The target is a Eubacteriales protein annotated as "Transposase and inactivated derivatives".

Target sequence: MHDYNTILGVIELRLSKVSYDSVQKRYRIGRSGIALIMNRYKDSGLSLDDLRQMPASKVVDLIYPKENLRHKDIPLPDFEKIHEQMIQMGKHADLSFLWIDYKKEHPNGYQLAQFYKLYRDFMVDTYGTSKTSMPVERIPGEKMYIDWL

Starting nanobody, numbered sequentially along the chain: QVQLQESGGGLVQPGSSLRLSCAASGFTDDDYSMHWVRQAPGKGPEWVSIIIVSRGIKNYATSVKGRFSISRDNPSKTLYLQMNSLRPEDSAVYYCARPDPGPYDDDLWGVFPKRGQGTQVTVSS

Folding the sequences together gives this model.
């Protein structure tokens, strides 16, 4: 985790096309640290001038979200990819397998009950069904189907 | 038809150990997950642990990690939950369960409609 001055310096230099090597030496930061800062900056949708007008603690929290003891920025599962995987599993579909994969990537991710609820909500919002696997009639040219139990 | 029967519960003192068993019949496929879920009086269900034998995977709720161990005897297909360092907050009816890809309601029992009758664990001095 790097301080406010390092964050802004890295962003400024990279926007000016300064090489990764030079940024690493200037701020004693590894390549993965630079990539993290730049990815979080780009995802924010804010300009460098916007960051300069923000309180320093807010800029640090934007790049390095603190683990909040009462609530967390818990990574949302990629439910579109999860849905595609459920279809590919067919009759062997078991959402718990995909939850395990999610927890391996995000150890502080949603627990099982909330993961299932969020997937159900995704299915309702996207396809108008509350089932964990969506039933579809097979249509010529259709690339996916869901087997209901 | 899948049938599940839990056993091994009882009344124990804090710090004690118990091993729960789940006799399972009607299973012909090892590709499904098996779970332990518990429900304390007046509370909603709480997921406890998962095993996926085909992938060699075990995982636990944060509240029991390091104290509980899930396993399965492959020949008998009996599911076990070894519970160590038991605390009063572990008191509940414990169910072994298998998820069903059917419709879900707002609680965990929508996820686990197929389960046994449960076995009572009471941790009290």
């Amino acid at each position: 985790m790097h301080d406010y001055n390092t964050i802004l310096g890295v962003i400024e230099l990279r926007l000016s096309k300064v090489s990764y090597d030079s940024v690493q030496k200037r701020y004693r930061i590894g390549r993965s640290g630079i990539a993290l800062i730049m990815n979080r900056y780009k995802d924010s949708g804010l300009s460098l001038d916007d960051l300069r007008q923000m309180p320093a603690s807010k800029v640090v929290d934007l790049i390095y979200p603190k683990e909040n003891l009462r609530h967390k920025d818990i990574p949302l599962p990629d439910f579109e990819k999860i849905h595609e995987q459920m279809i590919q599993m067919g009759k062997h579909a078991d959402l718990s397998f995909l939850w395990i994969d999610y927890k391996k990537e995000h150890p502080n991710g949603y627990q099982l009950a909330q993961f299932y609820k969020l997937y159900r909500d995704f299915m309702v919002d996207t396809y108008g069904t509350s089932k964990t696997s969506m039933p579809v009639e097979r249509i010529p040219g259709e690339k996916m189907y869901i087997d209901w139990l | 038809q899948v049938q599940l029967q839990e056993s091994g519960g009882g009344l124990v003192q804090p710090g004690s150990s118990l091993r729960l068993s789940c006799a399972a019949s009607g299973f012909t496929d090892d590709d499904y997950s098996m779970h332990w879920v518990r429900q304390a009086p007046g509370k909603g269900p709480e997921w406890v642990s998962i095993i996926i034998v085909s992938r060699g995977i075990k995982n636990y709720a944060t509240s029991v990690k390091g104290r509980f161990s899930i396993s399965r005897d492959n020949p008998s297909k009996t599911l076990y939950l070894q519970m160590n360092s038991l605390r009063p907050e572990d008191s509940a009816v414990y169910y072994c369960a298998r998820p069903d890809p059917g419709p879900y309601d707002d609680d965990l029992w929508g996820v686990f409609p197929k389960r046994g009758q449960g076995t009572q664990v009471t941790v009290s001095s």

Every structure and outcome here is a computed prediction, with nothing measured in a lab.

## Mutant 1

Is P103->N predicted to be affinity-enhancing, affinity-reducing or neutral?

Result: Strongly affinity-enhancing in the prediction, and it becomes the running best. The starting nanobody has no reliable pose, whereas this one docks with N103 of CDR3 grazing target M86, L95, Y116, T132 and S133. Such light contacts explain little, so removing proline's backbone constraint may be what matters.

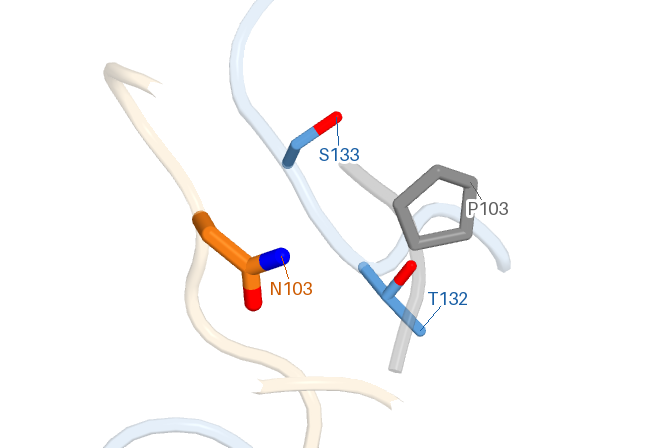
P103->N near target T132 and S133, with the old side chain gray, the new one orange and target residues blue. These views use one predicted model apiece and draw its polar contacts as dashes; only those that persist from model to model count as bonds in the text.

## Mutant 2

Up, down or flat: predicted binding after Y104->H + D106->W?

Result: Sharply down. In the running best, CDR3's Y104 lies against target Y119, R120, M123 and K131 through M134, while binder D106 meets target K117 and R120. The mutant cannot be placed reliably, and either substitution could be responsible.

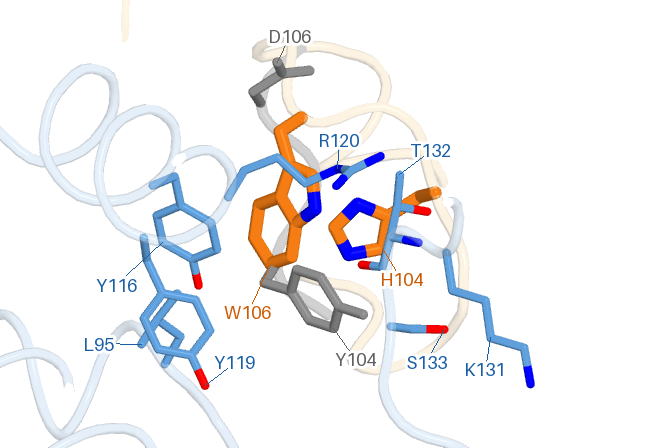
Y104->H + D106->W among target residues including Y116, Y119, R120 and T132.

## Mutant 3

Which is expected to bind more tightly, H35->Y or the running best?

Result: The running best, by a wide predicted margin. H35 in CDR1 hydrogen-bonds to target S96. With tyrosine no dependable pose emerges, perhaps because the larger ring does not fit.

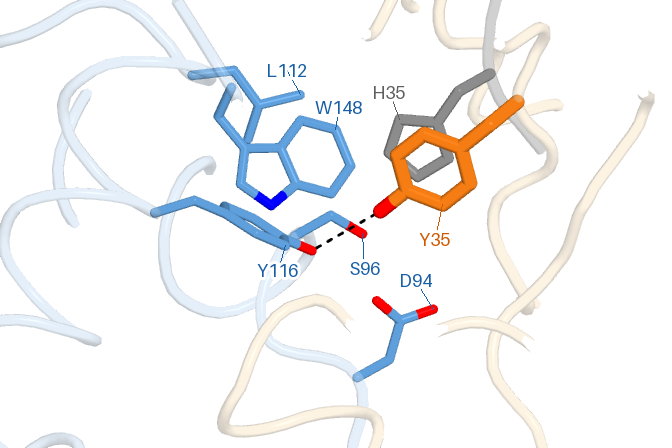
H35->Y near target D94, S96, L112 and Y116.

## Mutant 4

What does G102->M + D105->F do to predicted binding strength?

Result: It decreases greatly. Both CDR3 residues make backbone hydrogen bonds, G102 with target A93 and M134, and D105 with target T132. Docking becomes uncertain, possibly because bulk at one or both positions keeps the backbones apart.

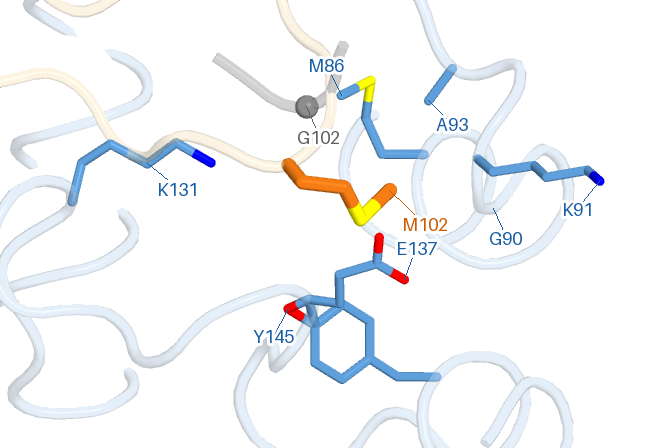
G102->M near target M86, G90, K91 and A93.

## Mutant 5

Is Y104->F predicted to enhance affinity, reduce it or be neutral?

Result: Neutral, so it is not kept. Phenylalanine loses the hydrogen bond to target K131's backbone but retains the packing and adds target T129. The ring appears to matter more than its hydroxyl.

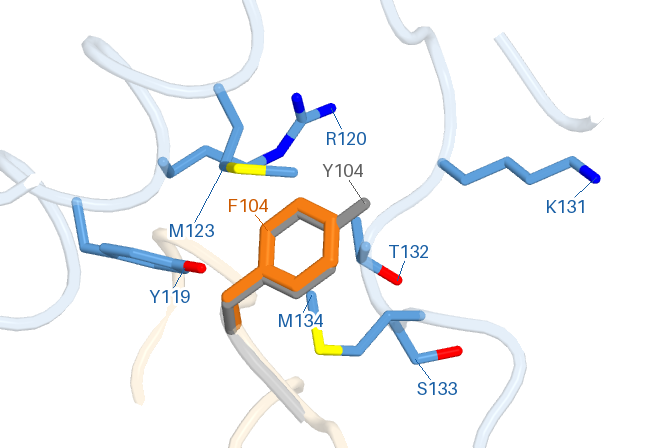
Y104->F with target Y119, R120, M123 and K131 through M134.

## Mutant 6

Does modelled binding go up, go down or stay flat after L108->Q?

Result: Far down. L108 in CDR3 rests on target A113, and glutamine leaves no trustworthy pose. A polar amide is probably a poor partner for alanine's methyl group.

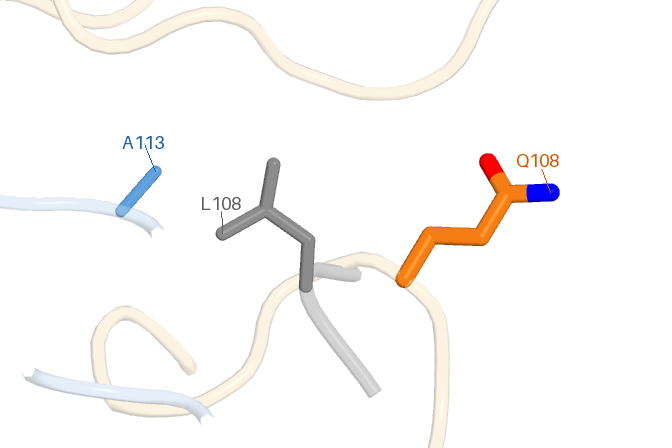
L108->Q beside target A113.

## Mutant 7

Between D31->G and the running best, which is the tighter predicted binder?

Result: Neither; they look equivalent, and aspartate stays. This CDR1 position only brushes target F97 with either residue, suggesting that its side chain contributes little.

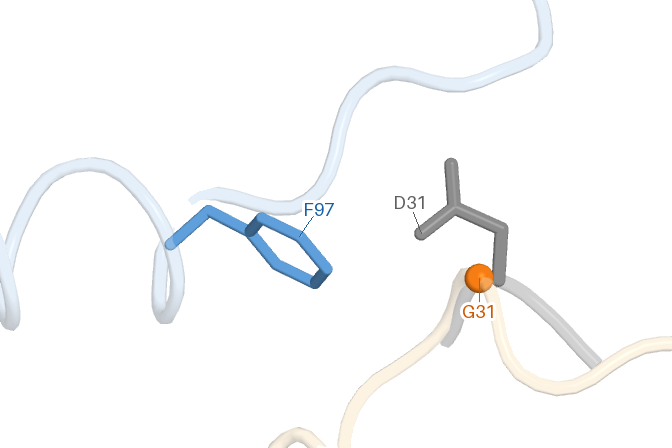
D31->G beside target F97.

## Mutant 8

How does P101->I affect computed binding strength?

Result: It falls steeply. P101 in CDR3 lightly touches target K91, A93 and V136, yet the mutant has no convincing placement. Proline may matter more for shaping the loop than for those contacts.

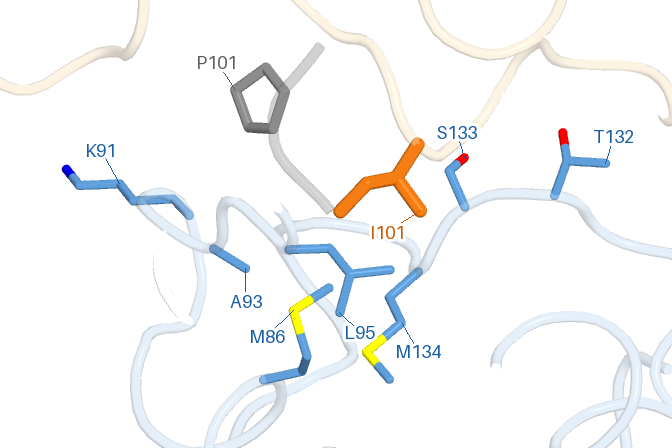
P101->I near target M86, K91, A93 and M134.

## Mutant 9

Does the prediction class G102->Q as affinity-enhancing, affinity-reducing or neutral?

Result: Strongly affinity-reducing, as modelled. Glycine's backbone bonds to target A93 and M134 give way to a hydrogen bond with target G90's backbone. Binder Y104 also loses its hold on target K131 and its packing against T132. A side chain here seems to push the loop out of place.

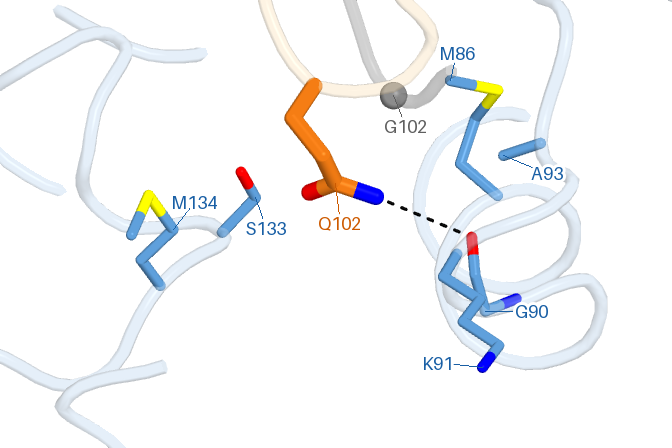
G102->Q near target G90, A93, S133 and M134.

## Mutant 10

Up, down or flat: expected binding after G110->I?

Result: Down, by a lot. G110 in CDR3 has no consistent target contact, so contacts do not explain why isoleucine leaves the pose unresolved. The loop may need glycine's small size or flexibility.

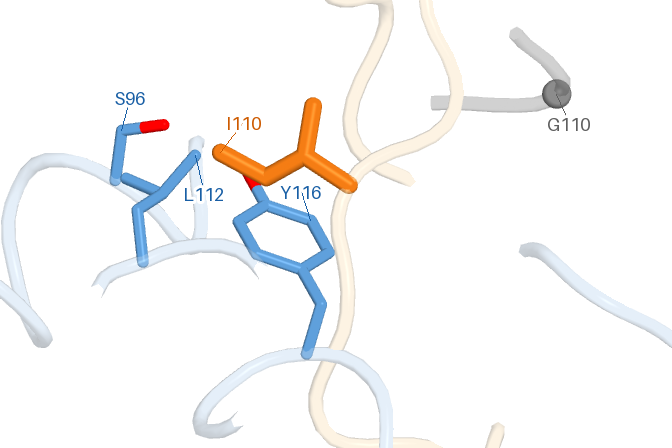
G110->I near target S96, L112 and Y116.

## Mutant 11

Which is modelled to bind more tightly, I52->F + P99->H or the running best?

Result: The running best, by far. I52 in CDR2 sits against target F97, and P99 in CDR3 skims target D94, S96 and Y116. The mutant has no settled pose. Crowding is plausible, but the two effects cannot be separated.

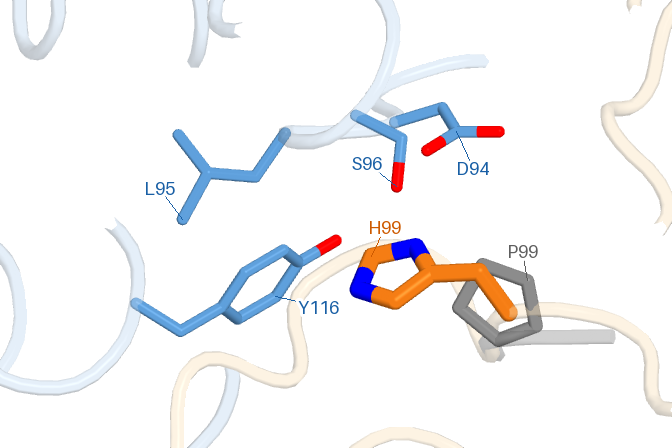
P99->H near target D94, L95, S96 and Y116.

## Mutant 12

What is the impact of D29->T on predicted binding strength?

Result: It increases, and this becomes the running best. Neither residue at this CDR1 position keeps contact with the target, but binder S33 now packs against target F97. The benefit may be indirect, through how the loop sits.

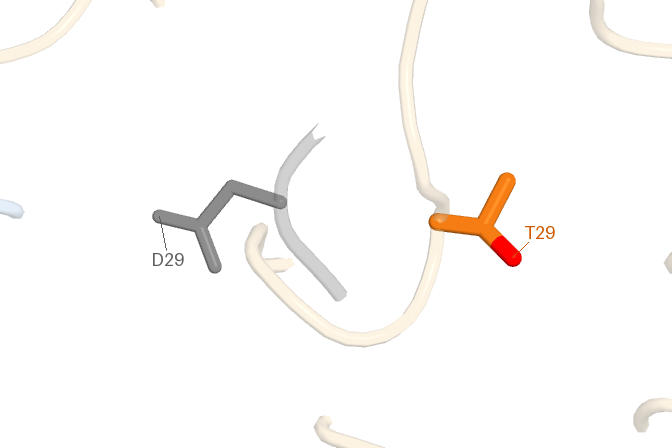
D29->T, with no target residue close enough to draw.

## Mutant 13

With binder T29 in place, is P101->I predicted to be affinity-enhancing, affinity-reducing or neutral?

Result: Again, predicted affinity is greatly reduced. Isoleucine keeps proline's packing against target V136 and adds M86, but the pose shifts. Although binder Y104 gains contacts, G102 loses its backbone bonds and N59 leaves target W99. Extra local packing apparently cannot offset a displaced loop.

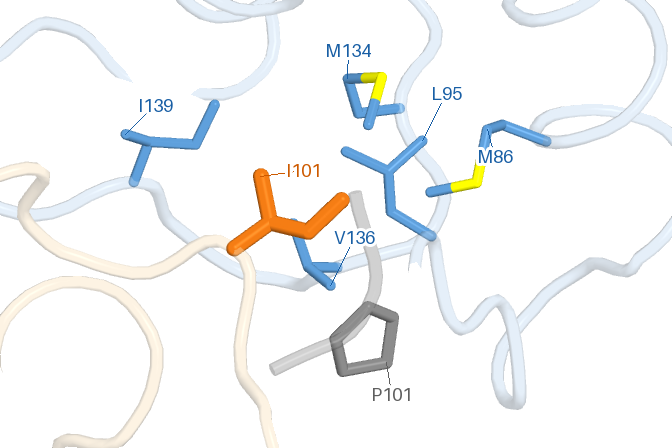
P101->I near target M86, M134 and V136.

## Mutant 14

Is computed binding up, down or flat after V111->I?

Result: Flat, so valine stays. Either residue at this CDR3 position leans on target Y116, and binder Y104 gains contact with target T129 to no evident benefit. The site seems to tolerate a slightly larger aliphatic group.

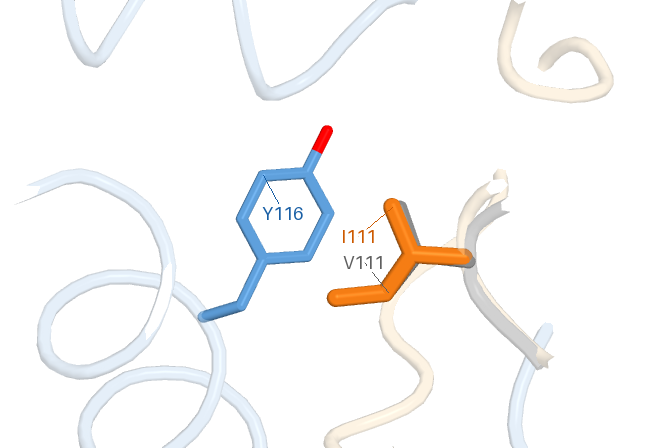
V111->I beside target Y116.

## Mutant 15

Which has the tighter predicted binding, R55->Y + N59->R or the running best?

Result: The running best, by a large margin. In CDR2, R55 lies against target F97 and forms a salt bridge with target D101, while N59 rests on target W99. The mutant docks unreliably. Tyrosine cannot keep the salt bridge, though either substitution may contribute.

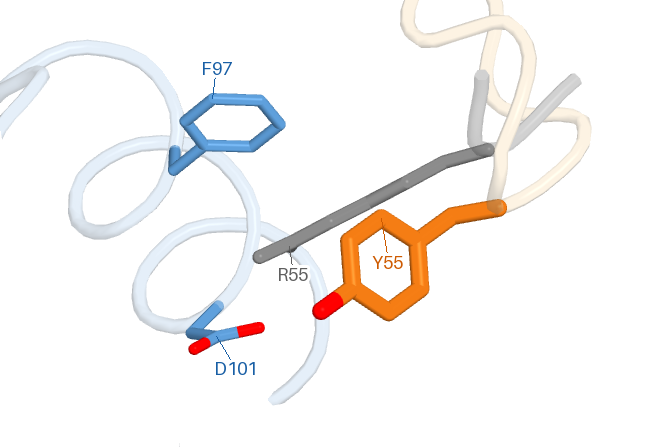
R55->Y beside target F97 and D101.

## Mutant 16

How does I57->A + Y104->F change modelled binding strength?

Result: It increases, and both substitutions join the running best. In CDR2, alanine keeps the contact with target I100 but drops the one with target K104. Binder F104 again trades a hydrogen bond to target K131 for packing against T129. Since Y104->F alone looks neutral in mutant 5, I57->A or the combination may explain the gain, but alanine is not tested alone.

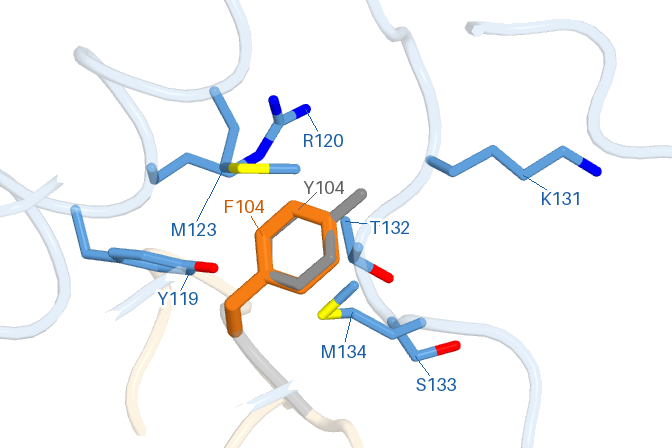
Y104->F among target residues including Y119, R120, M123 and K131.

## Mutant 17

Is R55->E expected to be affinity-enhancing, affinity-reducing or neutral?

Result: Strongly affinity-reducing in the prediction. Glutamate forms a salt bridge with target K104 but gives up arginine's contacts with target F97 and D101. Binder D106 gains a salt bridge with target R120, while binder F104 loses target T129 and D105 loses its backbone bond to target T132. The new charge pairs apparently do not make up for these losses.

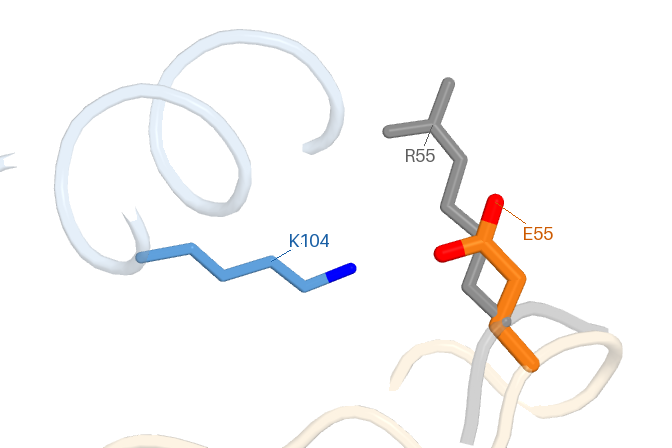
R55->E beside target K104.

## What does this target want from a binder?

The best design overall is mutant 16, which carries D29->T + I57->A + P103->N + Y104->F and is predicted to bind far better than the start.

Final sequence: QVQLQESGGGLVQPGSSLRLSCAASGFTTDDYSMHWVRQAPGKGPEWVSIIIVSRGAKNYATSVKGRFSISRDNPSKTLYLQMNSLRPEDSAVYYCARPDPGNFDDDLWGVFPKRGQGTQVTVSS

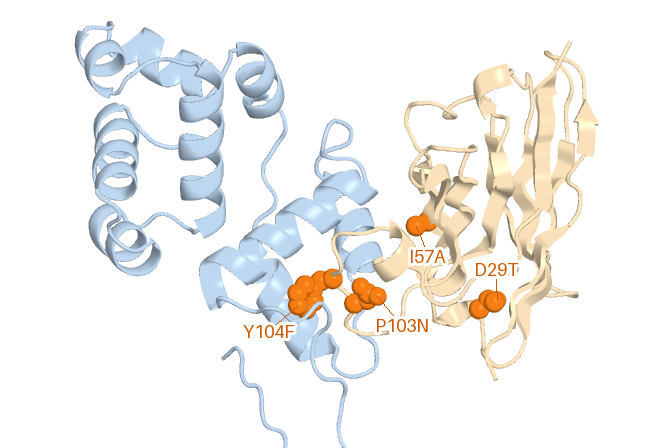
The final complex, with the target pale blue, the binder pale orange and side chains that differ from the start as orange spheres.

The predictions favor a CDR3 that pairs its backbone with target A93, T132 and M134. That loop does best with proline at 101, glycine at 102 and asparagine rather than proline at 103. Phenylalanine or tyrosine at 104 fills the space between target Y119, R120, M123 and the K131 to M134 loop, with binder D105 and D106 contacting the target alongside it. Leucine suits position 108, and valine or isoleucine at 111 suits target Y116.

In CDR2, they favor arginine at 55 opposite target D101, nonpolar I50, I52 and A57 over the target's F97 and I100 patch, and N59 against target W99. In CDR1, they favor threonine over aspartate at 29 and histidine over tyrosine at 35, while S33 hydrogen-bonds to target D94. Framework W47 adds packing against target W99 and L112.

The predictions argue against bulk at binder glycines 102 and 110, isoleucine at 101, a polar amide at 108 and a negative charge at 55.